Biochemist: What surface does this nanobody cover on its target, an FCP1 homology domain-containing protein from Bacteroidales?

Target sequence: MSITNAFRNAFERKMEKNWDKIYVLVDIHDTILKACYEHVESYDYFPMAKEALQELSARQDICLILWSSCYPEKLDSYLGKFEHDGIHFDYVNRNPEVVNTSLACFDDKLYFNVGIDDKFGFDADTDWYEVAEVLNQQ

Starting nanobody: EVQLVESGGGQVETGGSLRLSCQASGSIFSRYTMAWFRQRPGKEREFVATITSRRGRTTYGSSVKGRFTISRDNAKSTVYLQMNSLKPEDTAVYYCYAENYRDESWGQGTQVTVSS

Predicted complex (target, then binder):
């Protein structure tokens, strides 16, 4: 399943249900930034990742959530660099806008519509171009 | 750990206005994203509004957009909710919320009652 189809489905649901926004979950390592196994800090973006994330950050109909297992000190460092580059995450590892219901509990699995993570099959070397393209169509 | 105390609740007639305040203490206020939630009688707690720590970006629940305004004063460690054009369905306990991905905190709540 392509990231293009994931975004198209999310935007179709948004229109069908008359939602104001969709929630997009994004991992850091091997997704936005290339991993460095000899030290954990890396600022080497995958192709088109910076540009696509800048566009995601600027849209009013997208809530961008950083999904990371990094310790808070590393997260502070990464968030500072992202902010300097014009990339703005609304939340980190949380979605306070979508609360539990009688039928759904988000305590351990936060609500999201699209997940961008190499562990979900996202190819960071190529798929950021698809993200940028699908955003232009919407 | 941040401690939160709401104030400004009370009774108001339909079409009226109220301004809620939430005073924070015990941590660096400017590092927290602040939010308001509410719980209407017999309903689950629902999201009302947020204001982010760094950019002051605001987001509103669909039922209050255009009528409510969230703001913050970092010098006073206070977040506000200006509620205009109030309706009976806005009757609820309003809760202040703070988070910065390391921790989160809730206020005790303040009652808002909108009469017909």
């Amino acid at each position: 399943m392509s990231i293009t189809n994931a975004f198209r489905n999310a935007f179709e649901r948004k229109m069908e249900k008359n939602w104001d926004k969709i929630y997009v979950l994004v991992d850091i390592h091997d997704t936005i930034l290339k991993a460095c196994y000899e030290h954990v800090e890396s600022y080497d973006y995958f192709p088109m990742a910076k540009e696509a994330l800048q566009e995601l950050s600027a849209r009013q109909d997208i809530c961008l959530i950083l999904w990371s297992s990094c310790y808070p000190e590393k997260l502070d460092s990464y968030l500072g660099k992202f902010e300097h580059d014009g990339i703005h995450f609304d939340y980190v590892n949380r979605n306070p806008e979508v609360v539990n219901t009688s039928l759904a509990c988000f305590d351990d699995k936060l609500y999201f519509n699209v997940g961008i993570d190499d562990k979900f099959g996202f190819d960071a070397d190529t798929d950021w171009y698809e993200v940028a393209e699908v955003l232009n169509q919407q | 750990e941040v401690q939160l105390v709401e104030s400004g609740g009370g009774q108001v007639e339909t079409g009226g206005s109220l301004r809620l305040s939430c005073q924070a203490s015990g941590s660096i206020f400017s590092r927290y994203t602040m939010a308001w939630f509410r719980q209407r009688p017999g309903k689950e707690r629902e999201f009302v509004a947020t204001i982010t720590s760094r950019r002051g970006r605001t987001t509103y629940g669909s039922s209050v957009k255009g009528r409510f305004t969230i703001s913050r004063d970092n010098a006073k460690s206070t977040v506000y909710l200006q509620m205009n054009s109030l309706k009976p369905e806005d009757t609820a306990v309003y809760y202040c919320y703070a988070e910065n991905y390391r921790d989160e905190s809730w206020g005790q709540g303040t009652q808002v009652t909108v009469s017909s």

Structural biologist: Mostly loops, with flanking helices. The binder's CDR2 lies by the target's Glu83, His88 and Asp90, CDR3 reaches from Pro72 to Arg94, and the framework covers Pro96 and Glu97. Numbering runs sequentially along each chain, without an antibody scheme. Every structure and binding effect here is predicted, and none is measured.

Biochemist: How does the first candidate fare, with Tyr101Ile and Asp103Tyr in CDR3?

Structural biologist: It is a large predicted loss. The binder's Tyr101 lies against the target's Pro72, Leu75, Asp76, Leu79 and Val92 and hydrogen-bonds to Asp76, while its Asp103 only grazes the target's Arg94. The mutant has no reliable placement, so its contacts can't be read. Losing the ring is a plausible cause, but the mutations come together.

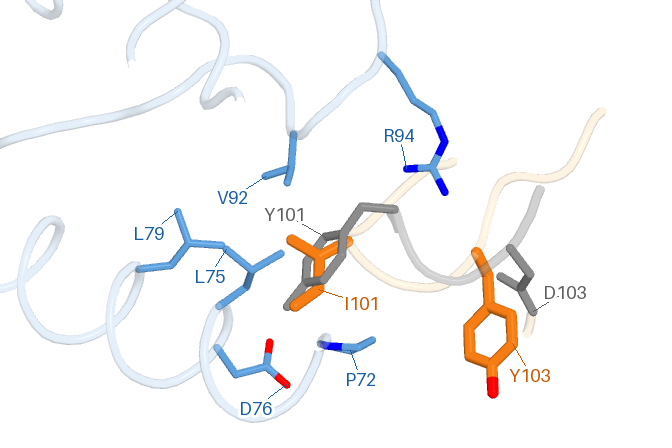
Tyr101Ile and Asp103Tyr near the target's Pro72, Leu75 and Arg94, with old side chains gray, new ones orange and target residues blue. In every panel, a dashed line is a polar contact in that particular model; the discussion ignores those that don't recur across predictions.

Biochemist: What about Thr58Lys in CDR2 with Glu99Ser in CDR3?

Structural biologist: This candidate outperforms the start in silico and becomes the working design. Binder position 58, previously without a steady contact, gains a backbone hydrogen bond to the target's Gln60. Ser99 gives up glutamate's salt bridge to the target's Arg94, only brushing it and Tyr91. The pose also shifts: the binder's Arg31 replaces its Arg102 in pairing with the target's Asp76, and its Thr33 meets the target's Tyr91 and Asp90 backbone. The new seating may explain the gain, though neither mutation can be credited alone.

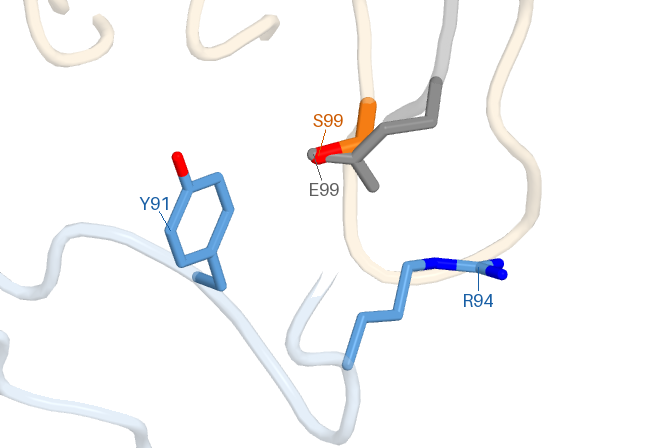
Glu99Ser beside the target's Tyr91 and Arg94.

Biochemist: With both carried forward, what does Arg55Gly do in CDR2?

Structural biologist: It makes the nanobody more likely to bind, by the model, and joins the working design. The arginine touches the target's His88 and forms a salt bridge with Glu83, whereas glycine makes no lasting contact. But the binder's Arg57 now reaches the target's Ile62 backbone and settles against Asp90, and its Thr59 hydrogen-bonds to the target's Lys21. A smaller, more flexible residue may let the loop sit better.

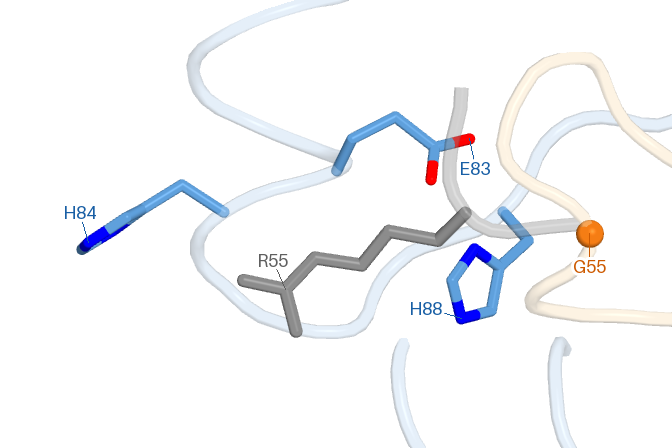
Arg55Gly near the target's Glu83, His84 and His88.

Biochemist: And Tyr101Gln, on its own?

Structural biologist: It underperforms badly in silico. In the working design, the binder's Tyr101 rests against the target's Pro72, Leu75 and Val92, with hydrogen bonds to the Cys70 backbone and, through its own backbone, to Arg94. Glutamine keeps those nonpolar neighbors but trades both bonds for one to Pro72's backbone. CDR2 also loses its bonds to the target's Gln60 and Lys21. A flexible amide probably fills this patch less well than a broad, rigid ring.

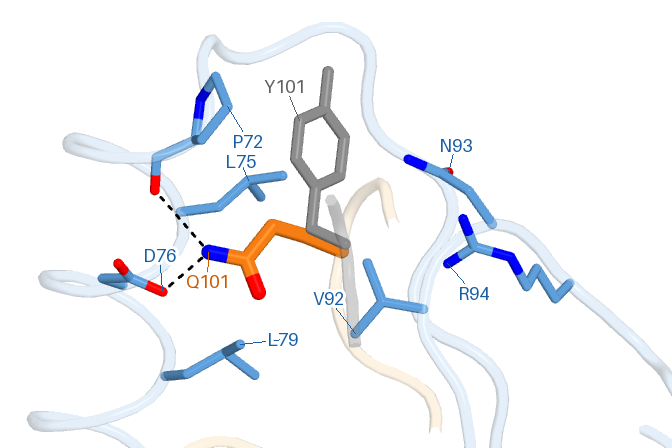
Tyr101Gln among the target's Pro72, Leu75, Val92 and Arg94.

Biochemist: How do Arg57Val in CDR2 and Asp103Ser in CDR3 do together?

Structural biologist: The candidate is far less likely to bind, by the model. The binder's Arg57 forms a salt bridge with the target's Asp90, leans on His88 and hydrogen-bonds to the backbones of Ser57, Arg59 and Ile62. Valine keeps only the His88 contact. The binder's Ser103 gains a backbone bond to the target's Arg94, and its Ser53 bonds to the target's Glu83. I suspect these can't replace the arginine's network, though the pair doesn't isolate that.

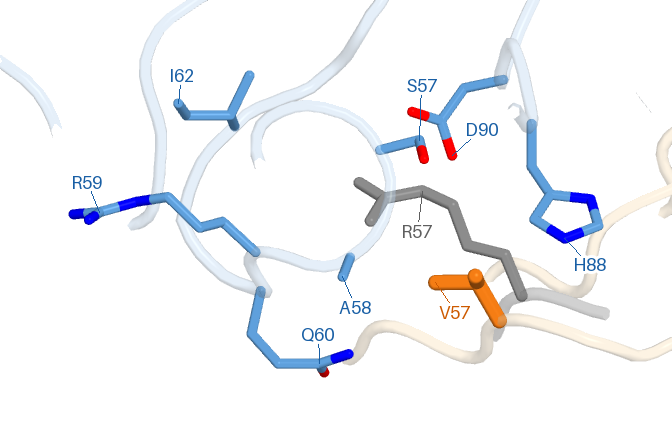
Arg57Val near the target's Ser57, Arg59, Ile62, His88 and Asp90.

Biochemist: What happens with Tyr97Phe, at the base of CDR3?

Structural biologist: That is a predicted loss. The binder's tyrosine touches the target's Tyr91 and Pro96, while phenylalanine touches only Pro96. The hydroxyl may extend the ring's reach, though it shows no hydrogen bond of its own.

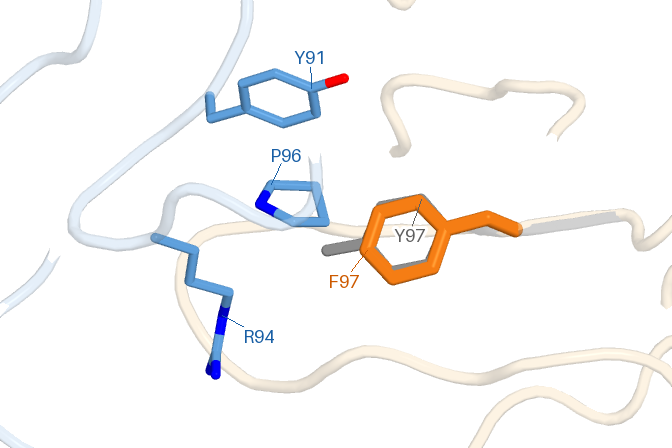
Tyr97Phe beside the target's Tyr91 and Pro96.

Biochemist: And Arg57Leu?

Structural biologist: In silico it underperforms the working design by a wide margin. Leucine retains the target's His88 but can neither pair with Asp90 nor donate side-chain hydrogen bonds to backbone carbonyls. The binder's Thr33 and Thr59 also lose the target's Tyr91 and Lys21, respectively. This lone mutation suggests that nonpolar contact is not enough here.

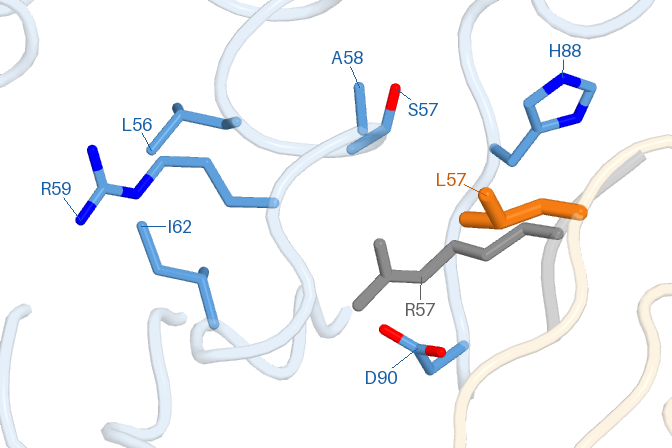
Arg57Leu near the target's Ser57, Ile62, His88 and Asp90.

Biochemist: What about Arg57Lys with Glu104Asp in CDR3?

Structural biologist: The prediction is about level, so the working design stays. Lysine keeps the salt bridge to the target's Asp90 and the bonds to the Ser57 and Ile62 backbones, missing the one to Arg59. Aspartate, like glutamate, pairs with the target's Arg94. Preserving both charges seems sufficient. The binder's Tyr97 loses the target's Tyr91 here without evident cost, so that contact alone may not explain the Tyr97Phe result.

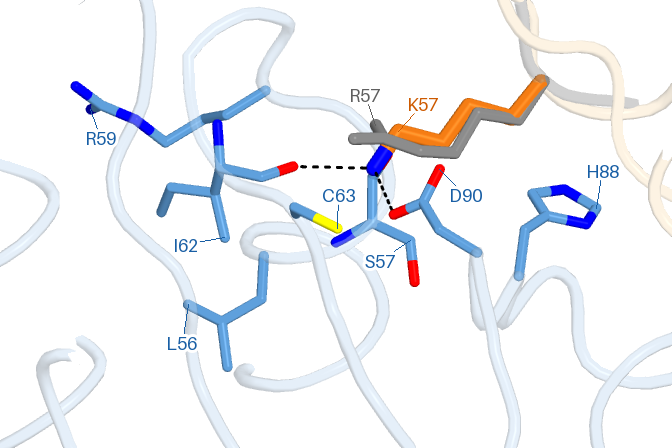
Arg57Lys near the target's Ser57, Ile62, His88 and Asp90.

Biochemist: And Glu104Asp alone?

Structural biologist: There is no clear predicted gain or loss, and it isn't kept. Both acids lie against the target's Arg94 and form the salt bridge. That long, flexible arginine can presumably accommodate a partner one carbon shorter.

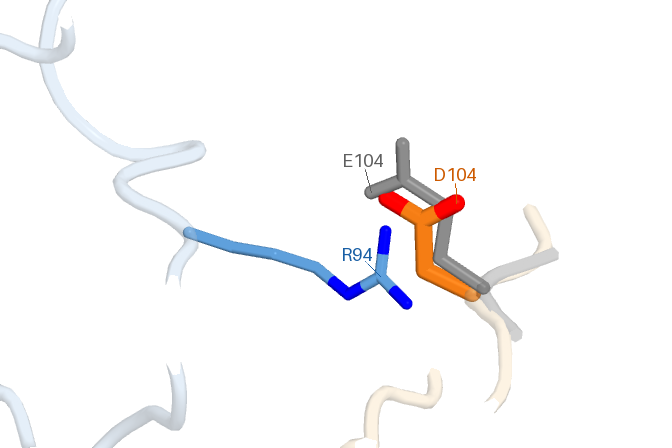
Glu104Asp beside the target's Arg94.

Biochemist: How does Arg57Lys fare alongside Lys58Trp?

Structural biologist: It is about as likely to bind as the working design, by the model, and neither mutation is adopted. The binder's Lys57 again holds the target's Asp90. At binder position 58, tryptophan makes the same bond to the target's Gln60 as lysine. That bond uses the binder's backbone, which may be why such different side chains both serve.

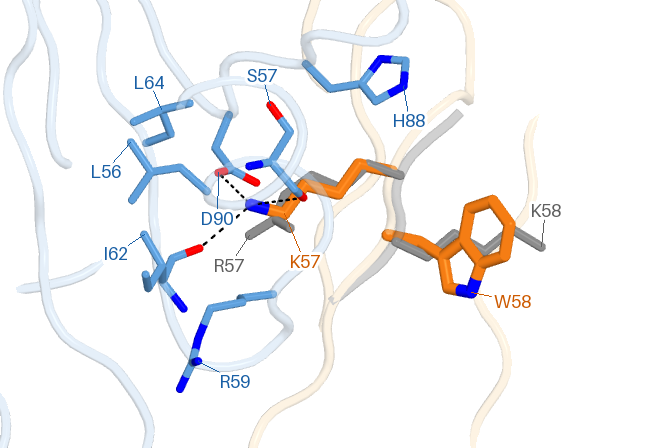
Arg57Lys and Lys58Trp near the target's Ser57, Ile62 and Asp90.

Biochemist: And Arg57Lys by itself?

Structural biologist: It performs about equally in silico, so arginine stays. Lysine still reaches the target's Asp90 and the Ser57 and Ile62 backbones. The bond to the target's Arg59 disappears, as does the one between the binder's Thr59 and the target's Lys21, so both look dispensable.

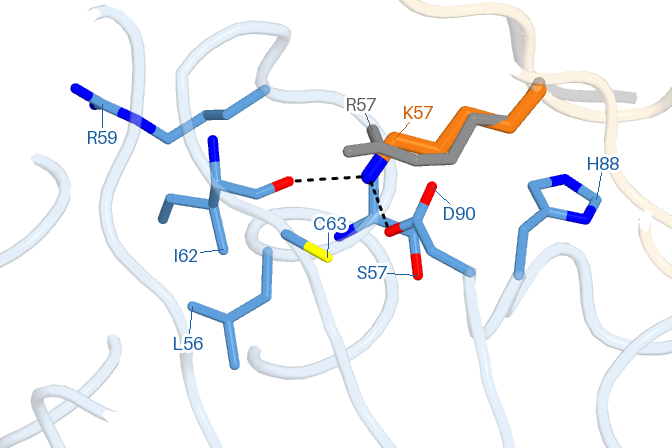
Arg57Lys among the target's Ser57, Arg59, Ile62 and Asp90.

Biochemist: What do Gly56Ser and Thr59Ile do in CDR2?

Structural biologist: Together they bring a predicted loss. Serine presses against the target's His88, which glycine hardly reaches. Isoleucine exchanges threonine's hydrogen bond to the target's Lys21 for contact with Gln60, and the binder's Trp106 gains contact with the target's Pro96. Since the Lys21 bond can go without penalty, the contacts don't readily explain this. Losing glycine's flexibility might matter, but the mutations aren't separated.

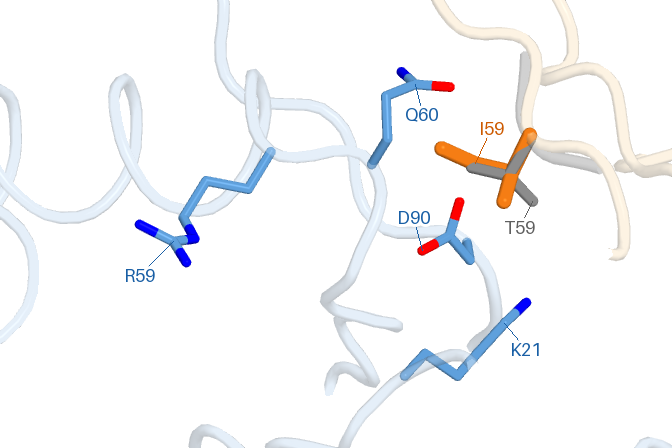
Thr59Ile near the target's Lys21, Arg59 and Gln60.

Biochemist: How about Arg57Ala?

Structural biologist: The model makes it much less likely to bind. Alanine touches only the target's His88, leaving Asp90 and the backbone carbonyls without the arginine. No contacts change elsewhere, which points to that polar network as the cause.

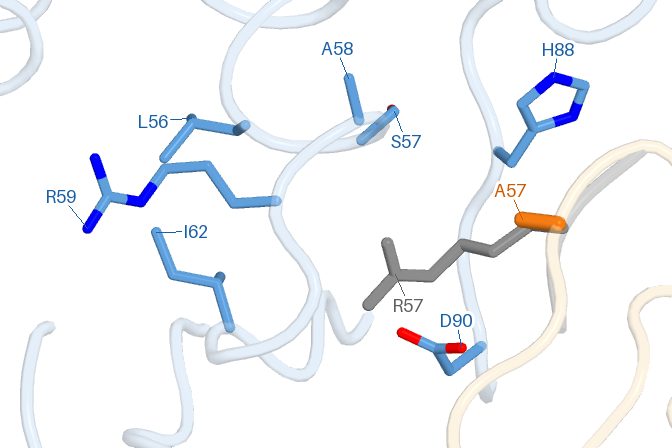
Arg57Ala near the target's Ser57, Ile62, His88 and Asp90.

Biochemist: And Arg57Phe?

Structural biologist: A large predicted loss follows. The ring touches the target's Ala58 and His88 but makes none of arginine's polar bonds. As with leucine, bulk apparently can't substitute for a positively charged hydrogen-bond donor.

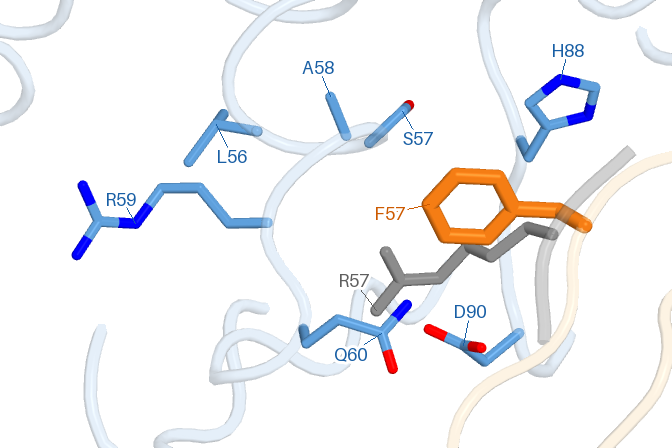
Arg57Phe beside the target's Ala58, His88 and Asp90.

Biochemist: What about Arg57Ala combined with Tyr101Leu?

Structural biologist: The pair heavily underperforms in silico. Alanine again keeps only the target's His88. Leucine contacts the target's Pro72, Leu75, Asp76 and Val92 but lacks tyrosine's bonds to Cys70 and Arg94. Contacts shift elsewhere too, with the binder's Glu104 losing its salt bridge to the target's Arg94. Arg57Ala alone is already a large predicted loss, so leucine's share is unknown.

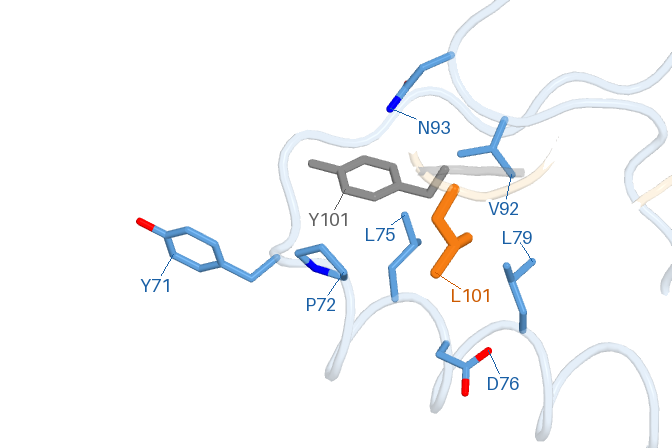
Tyr101Leu among the target's Pro72, Leu75, Asp76 and Val92.

Biochemist: Which design comes out best overall?

Structural biologist: The one carrying Thr58Lys, Glu99Ser and Arg55Gly. It is far more likely to bind than the start, by the model, although confidence in its interface is only moderate.

Final nanobody: EVQLVESGGGQVETGGSLRLSCQASGSIFSRYTMAWFRQRPGKEREFVATITSRGGRKTYGSSVKGRFTISRDNAKSTVYLQMNSLKPEDTAVYYCYASNYRDESWGQGTQVTVSS

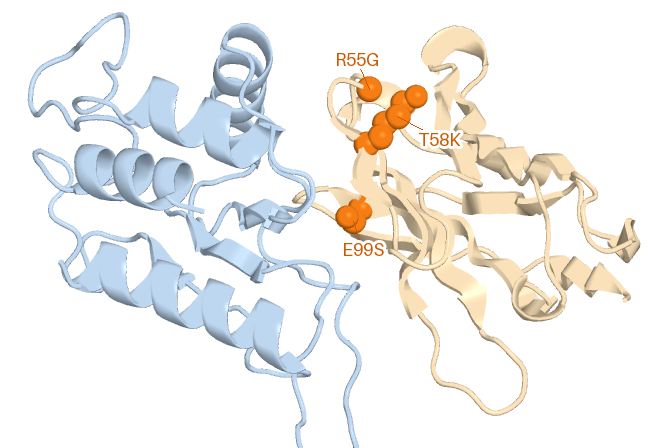
The whole final complex, with the target pale blue, the binder pale orange and side chains that differ from the start as orange spheres.

Biochemist: So what does this target want from a binder?

Structural biologist: The predictions favor two anchors. Binder position 57 needs a long, positive side chain, arginine or lysine, to reach the target's Asp90 and nearby backbone carbonyls. Position 101 does best with tyrosine against the target's Pro72, Leu75 and Val92. Around these, they favor glycine over arginine at binder position 55, tyrosine over phenylalanine at 97, and Lys58 with Ser99 as a pair, although 58 appears tolerant. Either acid at 104 suits the target's Arg94.

They argue against nonpolar residues at binder position 57, glutamine at 101, and Ser56 combined with Ile59. Nor is every salt bridge worth preserving: both predicted gains give one up while the binder makes new contacts elsewhere.